# Mutating an antibody Fv against a Flavobacteriales lysozyme

The starting design was an antibody Fv modelled against a lysozyme from Flavobacteriales. All structures and binding effects here were computed, not measured.

Target: MTISEYGLMFIRKWEGFRAKPYIDSSGMATIGYGFTFYPNGTKVTMQDKPISQREGIRIFKIIVKNYEKAVNKLIKVPISQNQFDALVSLCYNIGVGNFQKSALVSLVNKNPNSPEIANEFQKFVFANGKKLQGLVNRRADEARLYFEKTKKKVPMLIIATLVGLAGYFIYKRNKERRTK

Starting design: VH: DVQLQESGPSLVKPSQTLSLTCSVTGDLPSIVLLSWIRKFPGNRLEYMGYVLLSGSTTYNPSLKSRISITRDTSKNQYYLDLNSVTTEDTATYYCANYLFSYWGQGTLVTVSA VL: DIVLTQSPATLSVTPGNSVSLSCRASQSVGFDLHWYQQKSHESPRLLIKYIKFRDSGIPSRFRGRGRGTRFRLSINSVETEDFGMYFCQQSRSNPWTFGGGTKLEIK

This is the structural model for those sequences.
């Protein structure tokens, strides 16, 4: 699976954009939408030049693929697009290692619709031993996204097929009426 | 699907406590945050506060001294208590989830002597 | 509190025409701007979340745009079921606040 356009916006909203390098709460030099490394693998440093928001978005779209890959690897059951986007957002924020170790991954693999999954999101609200209201709010929004119902519980490929099939039937029916 | 339904008295006297219940049925995991919103005469909407699954609350500061939002997980019910009401508290009261994609039907509460 | 100012207060339109509703915030709300519709005797309905993303089941004729403090809801080819009240709402800062609304009515 790949993250949706909504999922990309969702992560950027919660990460925020910083044009200039800064030290994050863990002591890591950080820039853009929470990057500690660039796509080529080099570390962010406090001496790095500012980046534009457009460059930040370009880098973000590359870097997020690592987290898509991690979620695809670790989740062994079918999940919805909203569920995938929420898990990628959490994985992006807490890191692949913490995501992999989480009871949330085990619970999703056992039952991706388990009500307890909402509570598992709420466990990731600490930074440096402090509960942060910003993380509490993000985890609530990620859990909301995870359980959000859509009329298109049908995968995107299936939706495109159904639309194409419907168009073919309408075309075919119109042709038949004209020959009668 | 998730269904929300408000219940409680339709008439409350000034200085009393307005108490409402939001009953939740259906897909309970879709309710990760339960909010209370009210609509005054004249179509003005006011967000009152919310409670998270953890029990943590956040209130509109204008109501903080008078409002309490609580939950009973065993009954799938959420409660609004608004103390010391006046006629200014006359409104239609709604419960809703986060981002307000699910709303109850609303219940009109009149505060009158 | 972040004040959301909606204009016009009332907008009269003939079905089939397109309209644009304005919402202005007293300070930046980032992406945290949402749009609701409320018809007579109904509960509000979420239309657009996070500026531009339609909620499930919302027709594509509803489109949101904007940034920072200035936002618009567009309705292309207004249908008779679209008449009613429209509210913007911000979830950036507590307390979350709603705009005063725009009434969309038949011309």
């Amino acid at each position: 699976m790949t993250i949706s356009e909504y999922g990309l916006m969702f992560i950027r909203k919660w990460e925020g954009f910083r044009a200039k390098p800064y030290i994050d709460s863990s002591g890591m030099a950080t820039i853009g939408y929470g990057f500690t490394f660039y796509p080529n693998g080099t570390k962010v440093t406090m001496q790095d030049k500012p980046i534009s928001q457009r460059e930040g978005i370009r880098i973000f779209k590359i870097i997020v693929k690592n987290y898509e890959k991690a979620v695809n690897k670790l989740i062994k059951v079918p999940i919805s697009q909203n569920q995938f986007d929420a898990l990628v957002s959490l994985c992006y924020n807490i890191g692949v290692g913490n995501f992999q170790k989480s009871a949330l991954v085990s619970l999703v693999n056992k039952n991706p619709n388990s009500p307890e999954i909402a509570n598992e999101f709420q466990k990731f609200v600490f930074a440096n031993g402090k509960k942060l209201q910003g993380l509490v709010n993000r985890r609530a929004d990620e859990a909301r996204l995870y359980f959000e119902k859509t009329k298109k519980k049908v995968p995107m490929l299936i939706i495109a097929t159904l639309v194409g099939l419907a168009g073919y039937f309408i075309y075919k029916r119109n042709k038949e009426r004209r020959t009668k | 699907d998730v269904q929300l339904q408000e219940s409680g008295p339709s008439l409350v006297k000034p200085s009393q406590t307005l108490s409402l219940t939001c009953s939740v049925t259906g897909d309970l995991p879709s309710i990760v945050l339960l909010s209370w919103i009210r609509k005054f005469p004249g179509n003005r909407l006011e967000y009152m506060g919310y409670v998270l699954l953890s029990g943590s609350t956040t209130y509109n500061p204008s109501l903080k001294s008078r409002i309490s939002i609580t939950r009973d997980t065993s009954k799938n019910q959420y409660y609004l208590d608004l103390n010391s009401v006046t006629t200014e508290d006359t409104a239609t009261y709604y419960c809703a989830n986060y981002l307000f994609s699910y709303w109850g039907q609303g219940t009109l509460v009149t505060v009158s002597a | 509190d972040i004040v959301l100012t909606q204009s016009p207060a009332t907008l009269s339109v003939t079905p089939g025409n397109s309209v644009s509703l304005s919402c202005r915030a007293s300070q930046s709300v980032g992406f945290d701007l949402h749009w609701y519709q409320q018809k007579s005797h109904e509960s509000p309905r979420l239309l657009i979340k996070y500026i531009k993303f339609r909620d499930s089941g919302i027709p594509s004729r509803f489109r949101g745009r904007g940034r920072g403090t200035r936002f618009r809801l567009s309705i292309n080819s207004v249908e008779t079921e679209d008449f009613g009240m429209y509210f913007c709402q911000q979830s950036r800062s507590n307390p979350w606040t709603f705009g005063g609304g725009t009434k969309l009515e038949i011309k």

Numbering is sequential along each chain, and antibody residues are labelled heavy or light.

Light Phe31, Tyr50 and Phe53 covered a helical target patch comprising Glu5, Tyr6, Met9 and Lys13. Heavy Pro29, Val32, Tyr98 and Leu99 lay against another, including Pro115, Ala143, Arg144 and Phe147. Salt bridges joined light Asp32 to target Lys13, light Lys49 to target Glu148, and heavy Asp27 to target Lys149.

## Heavy Pro29 to Asn

The predicted takeaway for heavy Pro29 to Asn was that binding deteriorated. Asparagine kept this CDR-H1 position against target Pro115 and Phe147 and added a hydrogen bond to the Asn113 backbone. Proline's rigid, nonpolar ring may have suited those neighbours better, so it stayed.

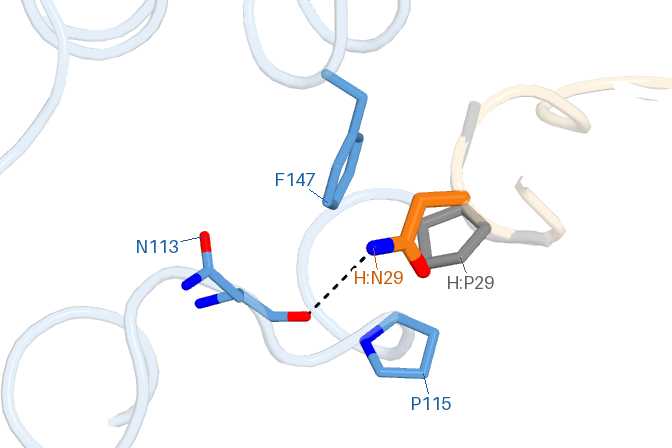
Heavy Pro29 (gray) to Asn (orange), with target Asn113, Pro115 and Phe147 (blue). Each close-up shows one of several predicted models, with close polar atoms joined by dashes; the discussion ignores those that don't recur across predictions.

## Heavy Tyr98 to Ile

The heavy Tyr98 to Ile variant was predicted to bind much like the starting design. In CDR-H3, isoleucine retained the packing on target Arg144 but lost Asp141, suggesting that the latter contact was dispensable. Tyrosine was kept.

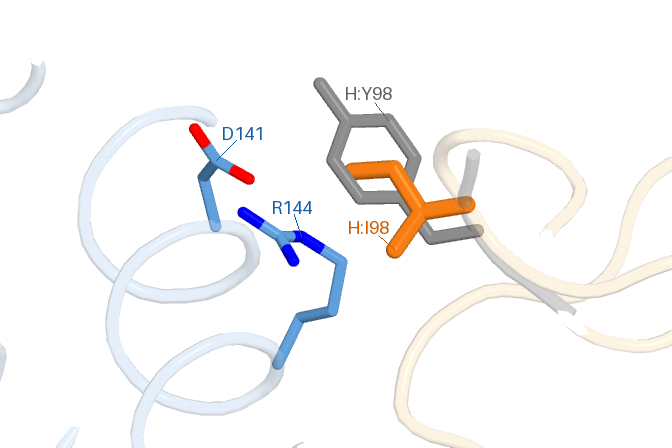
Heavy Tyr98 to Ile, with target Asp141 and Arg144.

## Heavy Leu53 to His and heavy Tyr98 to Lys

Per the model, heavy Leu53 to His with heavy Tyr98 to Lys probably lowered affinity. In CDR-H2, histidine only grazed target Asn119, much as leucine had. Lysine gave up tyrosine's packing on target Asp141 and Arg144 and brought positive charge near that arginine. This was a plausible cost, though neither mutation was tested alone. Both were dropped.

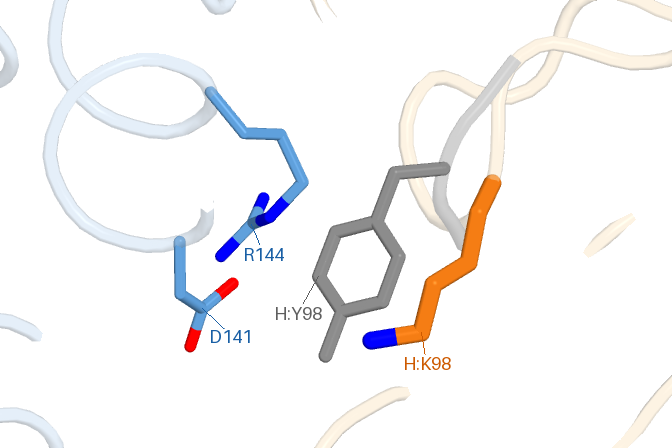
Heavy Tyr98 to Lys, with target Asp141 and Arg144.

## Light Ser56 to Tyr

Introduced into CDR-L2, light Ser56 to Tyr was a predicted improvement for binding. Serine had scarcely reached the target loop, whereas tyrosine packed on its Lys149 and Thr150. Elsewhere, heavy Leu52 met target Val136 and heavy Asp27 lost its salt bridge. The added packing apparently outweighed that loss, and this became the best design so far.

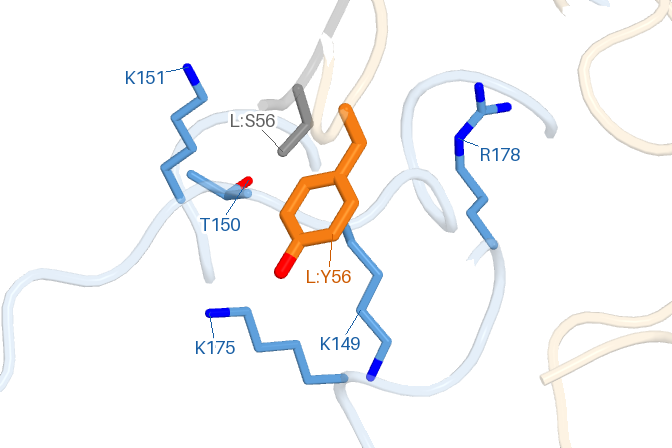
Light Ser56 to Tyr, with target Lys149, Thr150 and Lys151.

## Heavy Val32 to Tyr

Set against heavy Val32 to Tyr, the best design so far remained the better predicted binder. Valine in CDR-H1 rested on target Ala140 and Ala143, and tyrosine reached Arg144 as well. The contacts did not explain the decline, though a large ring may have fitted poorly so close to the helix. Valine stayed.

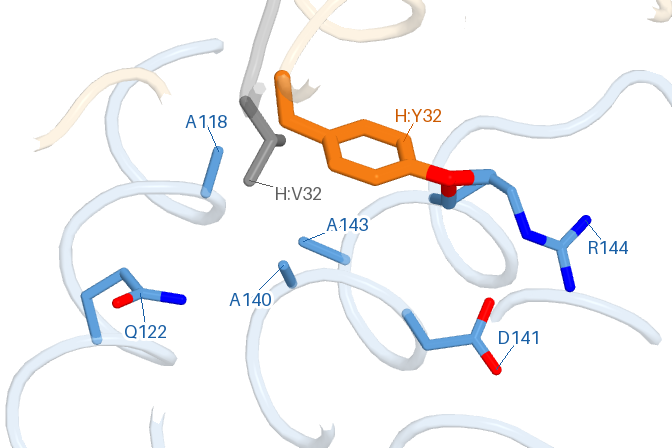
Heavy Val32 to Tyr, with target Ala140, Ala143 and Arg144.

## Light Tyr56 to Leu

Light Tyr56 to Leu left predicted binding essentially unchanged. Leucine covered target Lys149 and Thr150, added Lys151, and the heavy Asp27 salt bridge returned. Tyrosine was retained, but the site seemed to reward bulk, aromatic or not, against the lysines' hydrocarbon stems.

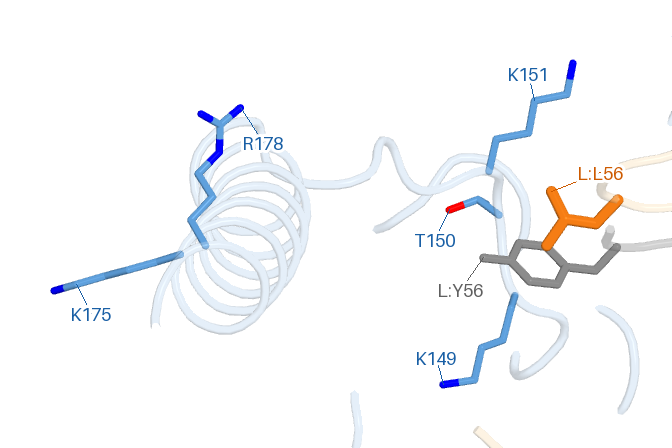
Light Tyr56 to Leu, with target Lys149, Thr150 and Lys151.

## Light Phe53 to Val

For light Phe53 to Val, the takeaway was a steep fall in predicted binding. The CDR-L2 phenylalanine had spanned target Glu5, Tyr6 and Met9. With valine, the complex could not be modelled reliably, hinting that the ring helped anchor the antibody. The mutation was discarded.

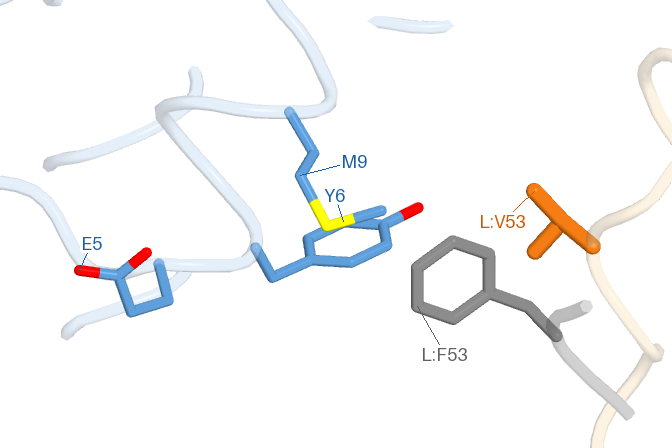
Light Phe53 to Val, with target Glu5, Tyr6 and Met9.

## Heavy Leu99 to Trp and light Tyr50 to Gln

The variant combining heavy Leu99 to Trp and light Tyr50 to Gln was a far weaker predicted binder than the best design so far. In a shifted pose, the CDR-H3 tryptophan kept leucine's contact with target Arg144 and hydrogen-bonded to Asp141. The CDR-L2 glutamine hydrogen-bonded to target Tyr6 but lost Met9, Lys13 and Asp141. Lost aromatic packing may have hurt, but so may tryptophan's bulk. Neither was kept.

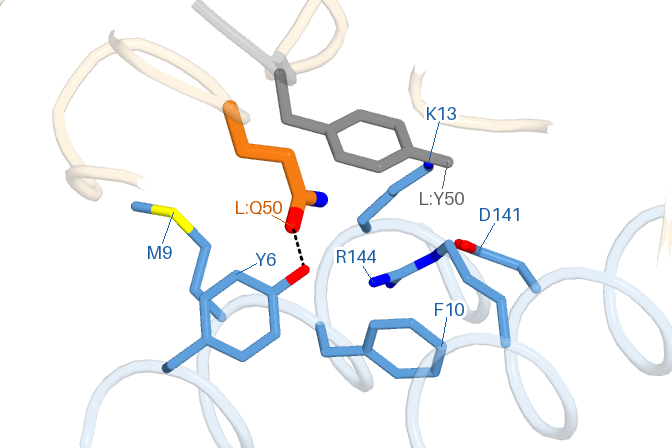
Light Tyr50 to Gln, with target Tyr6, Met9, Lys13 and Asp141.

## Light Asp32 to Glu

According to the model, light Asp32 to Glu probably reduced affinity. The CDR-L1 salt bridge to target Lys13 survived, and light Tyr50 gained a hydrogen bond to that lysine. The pose moved, however, perhaps to accommodate glutamate's extra length. Aspartate stayed.

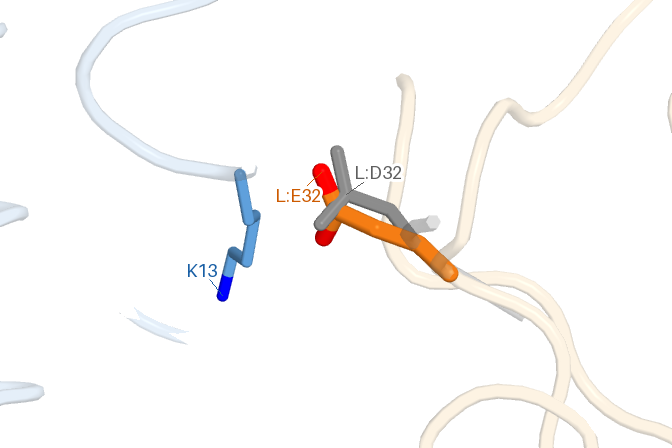
Light Asp32 to Glu, with target Lys13.

## Heavy Leu52 to His

Placed in CDR-H2, heavy Leu52 to His was a neutral change for predicted binding. Histidine touched target Val136, as leucine had, and also Gln122. The extra contact brought no evident benefit, so leucine remained.

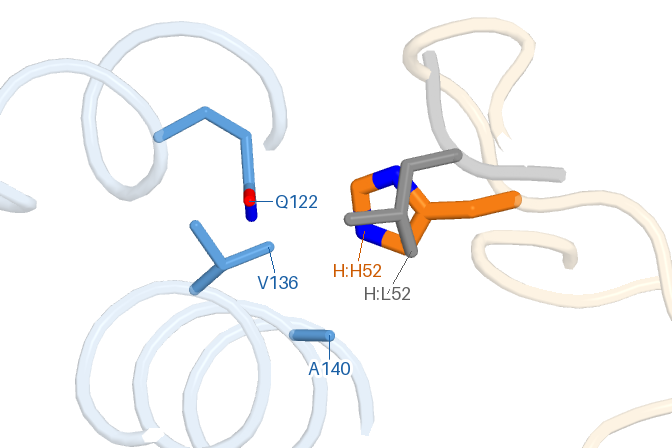
Heavy Leu52 to His, with target Gln122 and Val136.

## Light Tyr50 to Phe

With light Tyr50 to Phe, the best design so far was outperformed in predicted binding. Removing the hydroxyl cost the hydrogen bond to target Asp141 but preserved packing on Tyr6, Met9 and Lys13. The pose adjusted: heavy Leu52 moved from target Val136 to Ala140, and light Lys49 no longer sat near the like-charged target Arg144. Relief of that repulsion may have helped. Phenylalanine was carried forward.

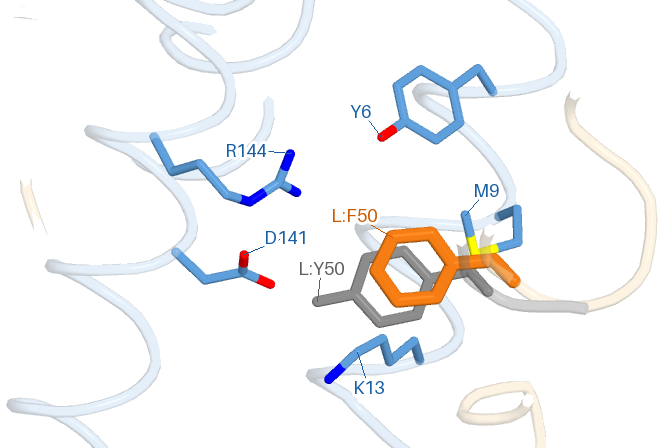
Light Tyr50 to Phe, with target Tyr6, Met9, Lys13 and Asp141.

## Light Asp32 to Ala

Light Asp32 to Ala greatly weakened predicted binding. Alanine could not pair with target Lys13 and made no lasting contact. As the antibody shifted, light Phe31 left target Met9 and Arg12, and new heavy-chain contacts with target Gln122 did not compensate. Aspartate, which appeared to position this whole region, was retained.

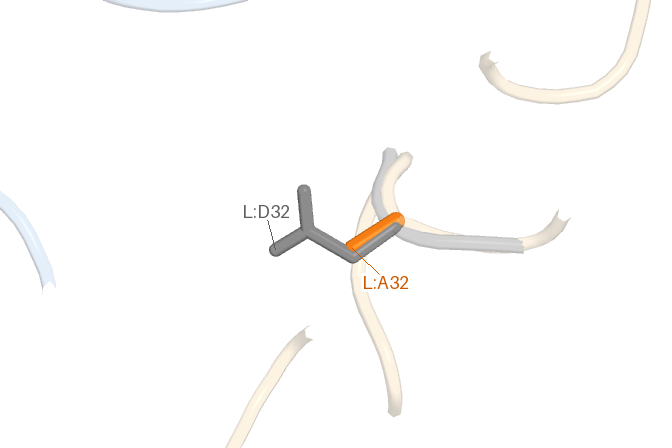
Light Asp32 to Ala, with the previous binder laid onto the new pose and no target residue near enough to draw.

## Heavy Ser30 to Arg and heavy Phe100 to Gly

The predicted takeaway for heavy Ser30 to Arg with heavy Phe100 to Gly was that binding improved. In CDR-H1, serine had only brushed target Phe147, while arginine hydrogen-bonded to its backbone and packed on Lys149. Neither residue at heavy 100, in CDR-H3, held a target contact, but the pose changed, so glycine could have acted indirectly. Credit belonged to the pair, and both were carried forward.

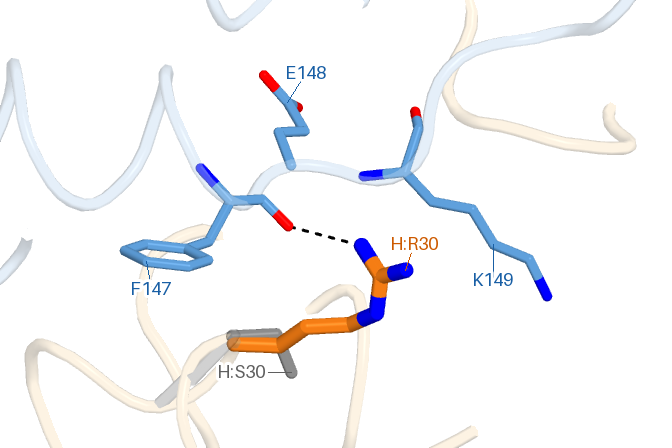
Heavy Ser30 to Arg, with target Phe147, Glu148 and Lys149.

## Heavy Arg30 to Glu and heavy Leu52 to Glu

The variant carrying heavy Arg30 to Glu and heavy Leu52 to Glu was predicted to bind far more weakly than the best design so far. No dependable pose emerged. Glutamate could not donate arginine's hydrogen bond to target Phe147, and it put charge where leucine had met nonpolar target Ala140. Either mutation might have been responsible, and both were dropped.

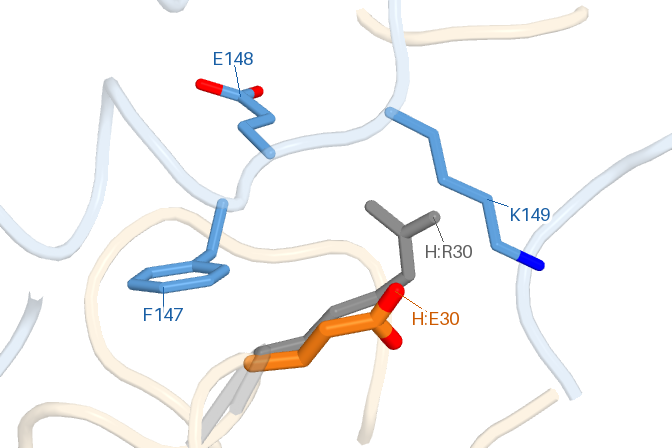
Heavy Arg30 to Glu, with target Phe147, Glu148 and Lys149.

## Light Phe53 to Leu

In the model, light Phe53 to Leu lowered affinity sharply. Leucine lost target Glu5, Tyr6 and Met9 and merely skimmed Lys13. In the displaced pose, light Phe31 also left target Met9 and Arg12. As with valine, hydrophobicity alone seemed unable to replace the flat ring, so phenylalanine stayed.

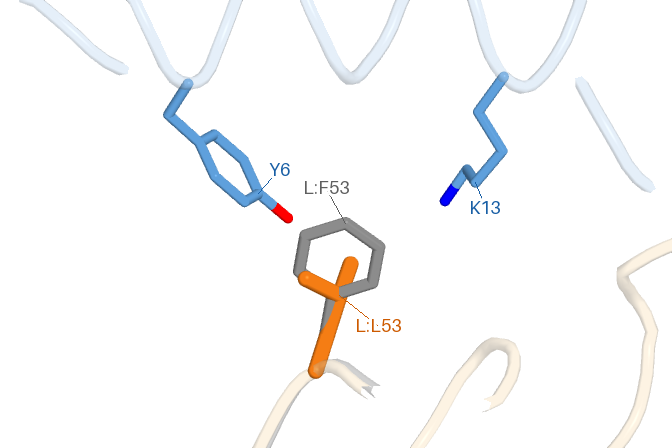
Light Phe53 to Leu, with the previous binder laid onto the new pose and target Tyr6 and Lys13.

## The resulting design

The best design overall combined light Ser56 to Tyr, light Tyr50 to Phe, heavy Ser30 to Arg and heavy Phe100 to Gly. It was predicted to bind far better than the start, with a confidently modelled interface.

Final design: VH: DVQLQESGPSLVKPSQTLSLTCSVTGDLPRIVLLSWIRKFPGNRLEYMGYVLLSGSTTYNPSLKSRISITRDTSKNQYYLDLNSVTTEDTATYYCANYLGSYWGQGTLVTVSA VL: DIVLTQSPATLSVTPGNSVSLSCRASQSVGFDLHWYQQKSHESPRLLIKFIKFRDYGIPSRFRGRGRGTRFRLSINSVETEDFGMYFCQQSRSNPWTFGGGTKLEIK

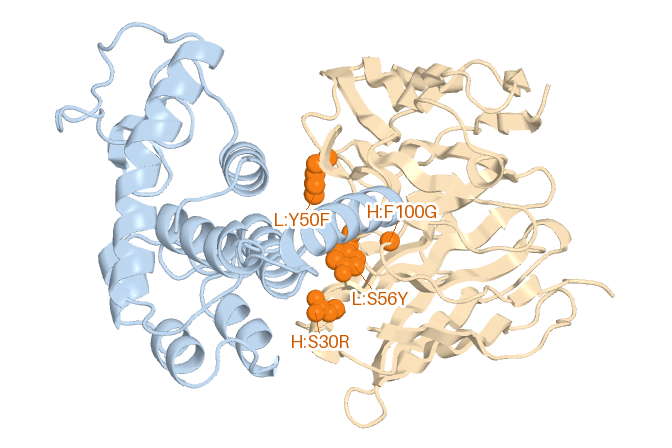
The final complex, with the target pale blue, the binder pale orange and the mutated side chains as orange spheres.

## What this target wants from a binder

The predictions favored phenylalanines at light 50 and 53 over the target helix bearing Tyr6 and Met9, with a short acid, light Asp32, pairing with target Lys13. At the target loop around Lys149, they favored a bulky tyrosine or leucine at light 56, plus heavy Arg30, whose gain was seen only alongside heavy Gly100. Compact, nonpolar heavy Pro29 and Val32 suited the surface around target Phe147 and Ala143, while heavy 98 accepted tyrosine or isoleucine against target Arg144.

The predictions argued against aliphatic replacements at light 53, lengthening or removing the acid at light 32, and placing glutamates at both heavy 30 and 52. Extra hydrogen bonds were no guarantee of better predicted binding, particularly when existing packing was lost.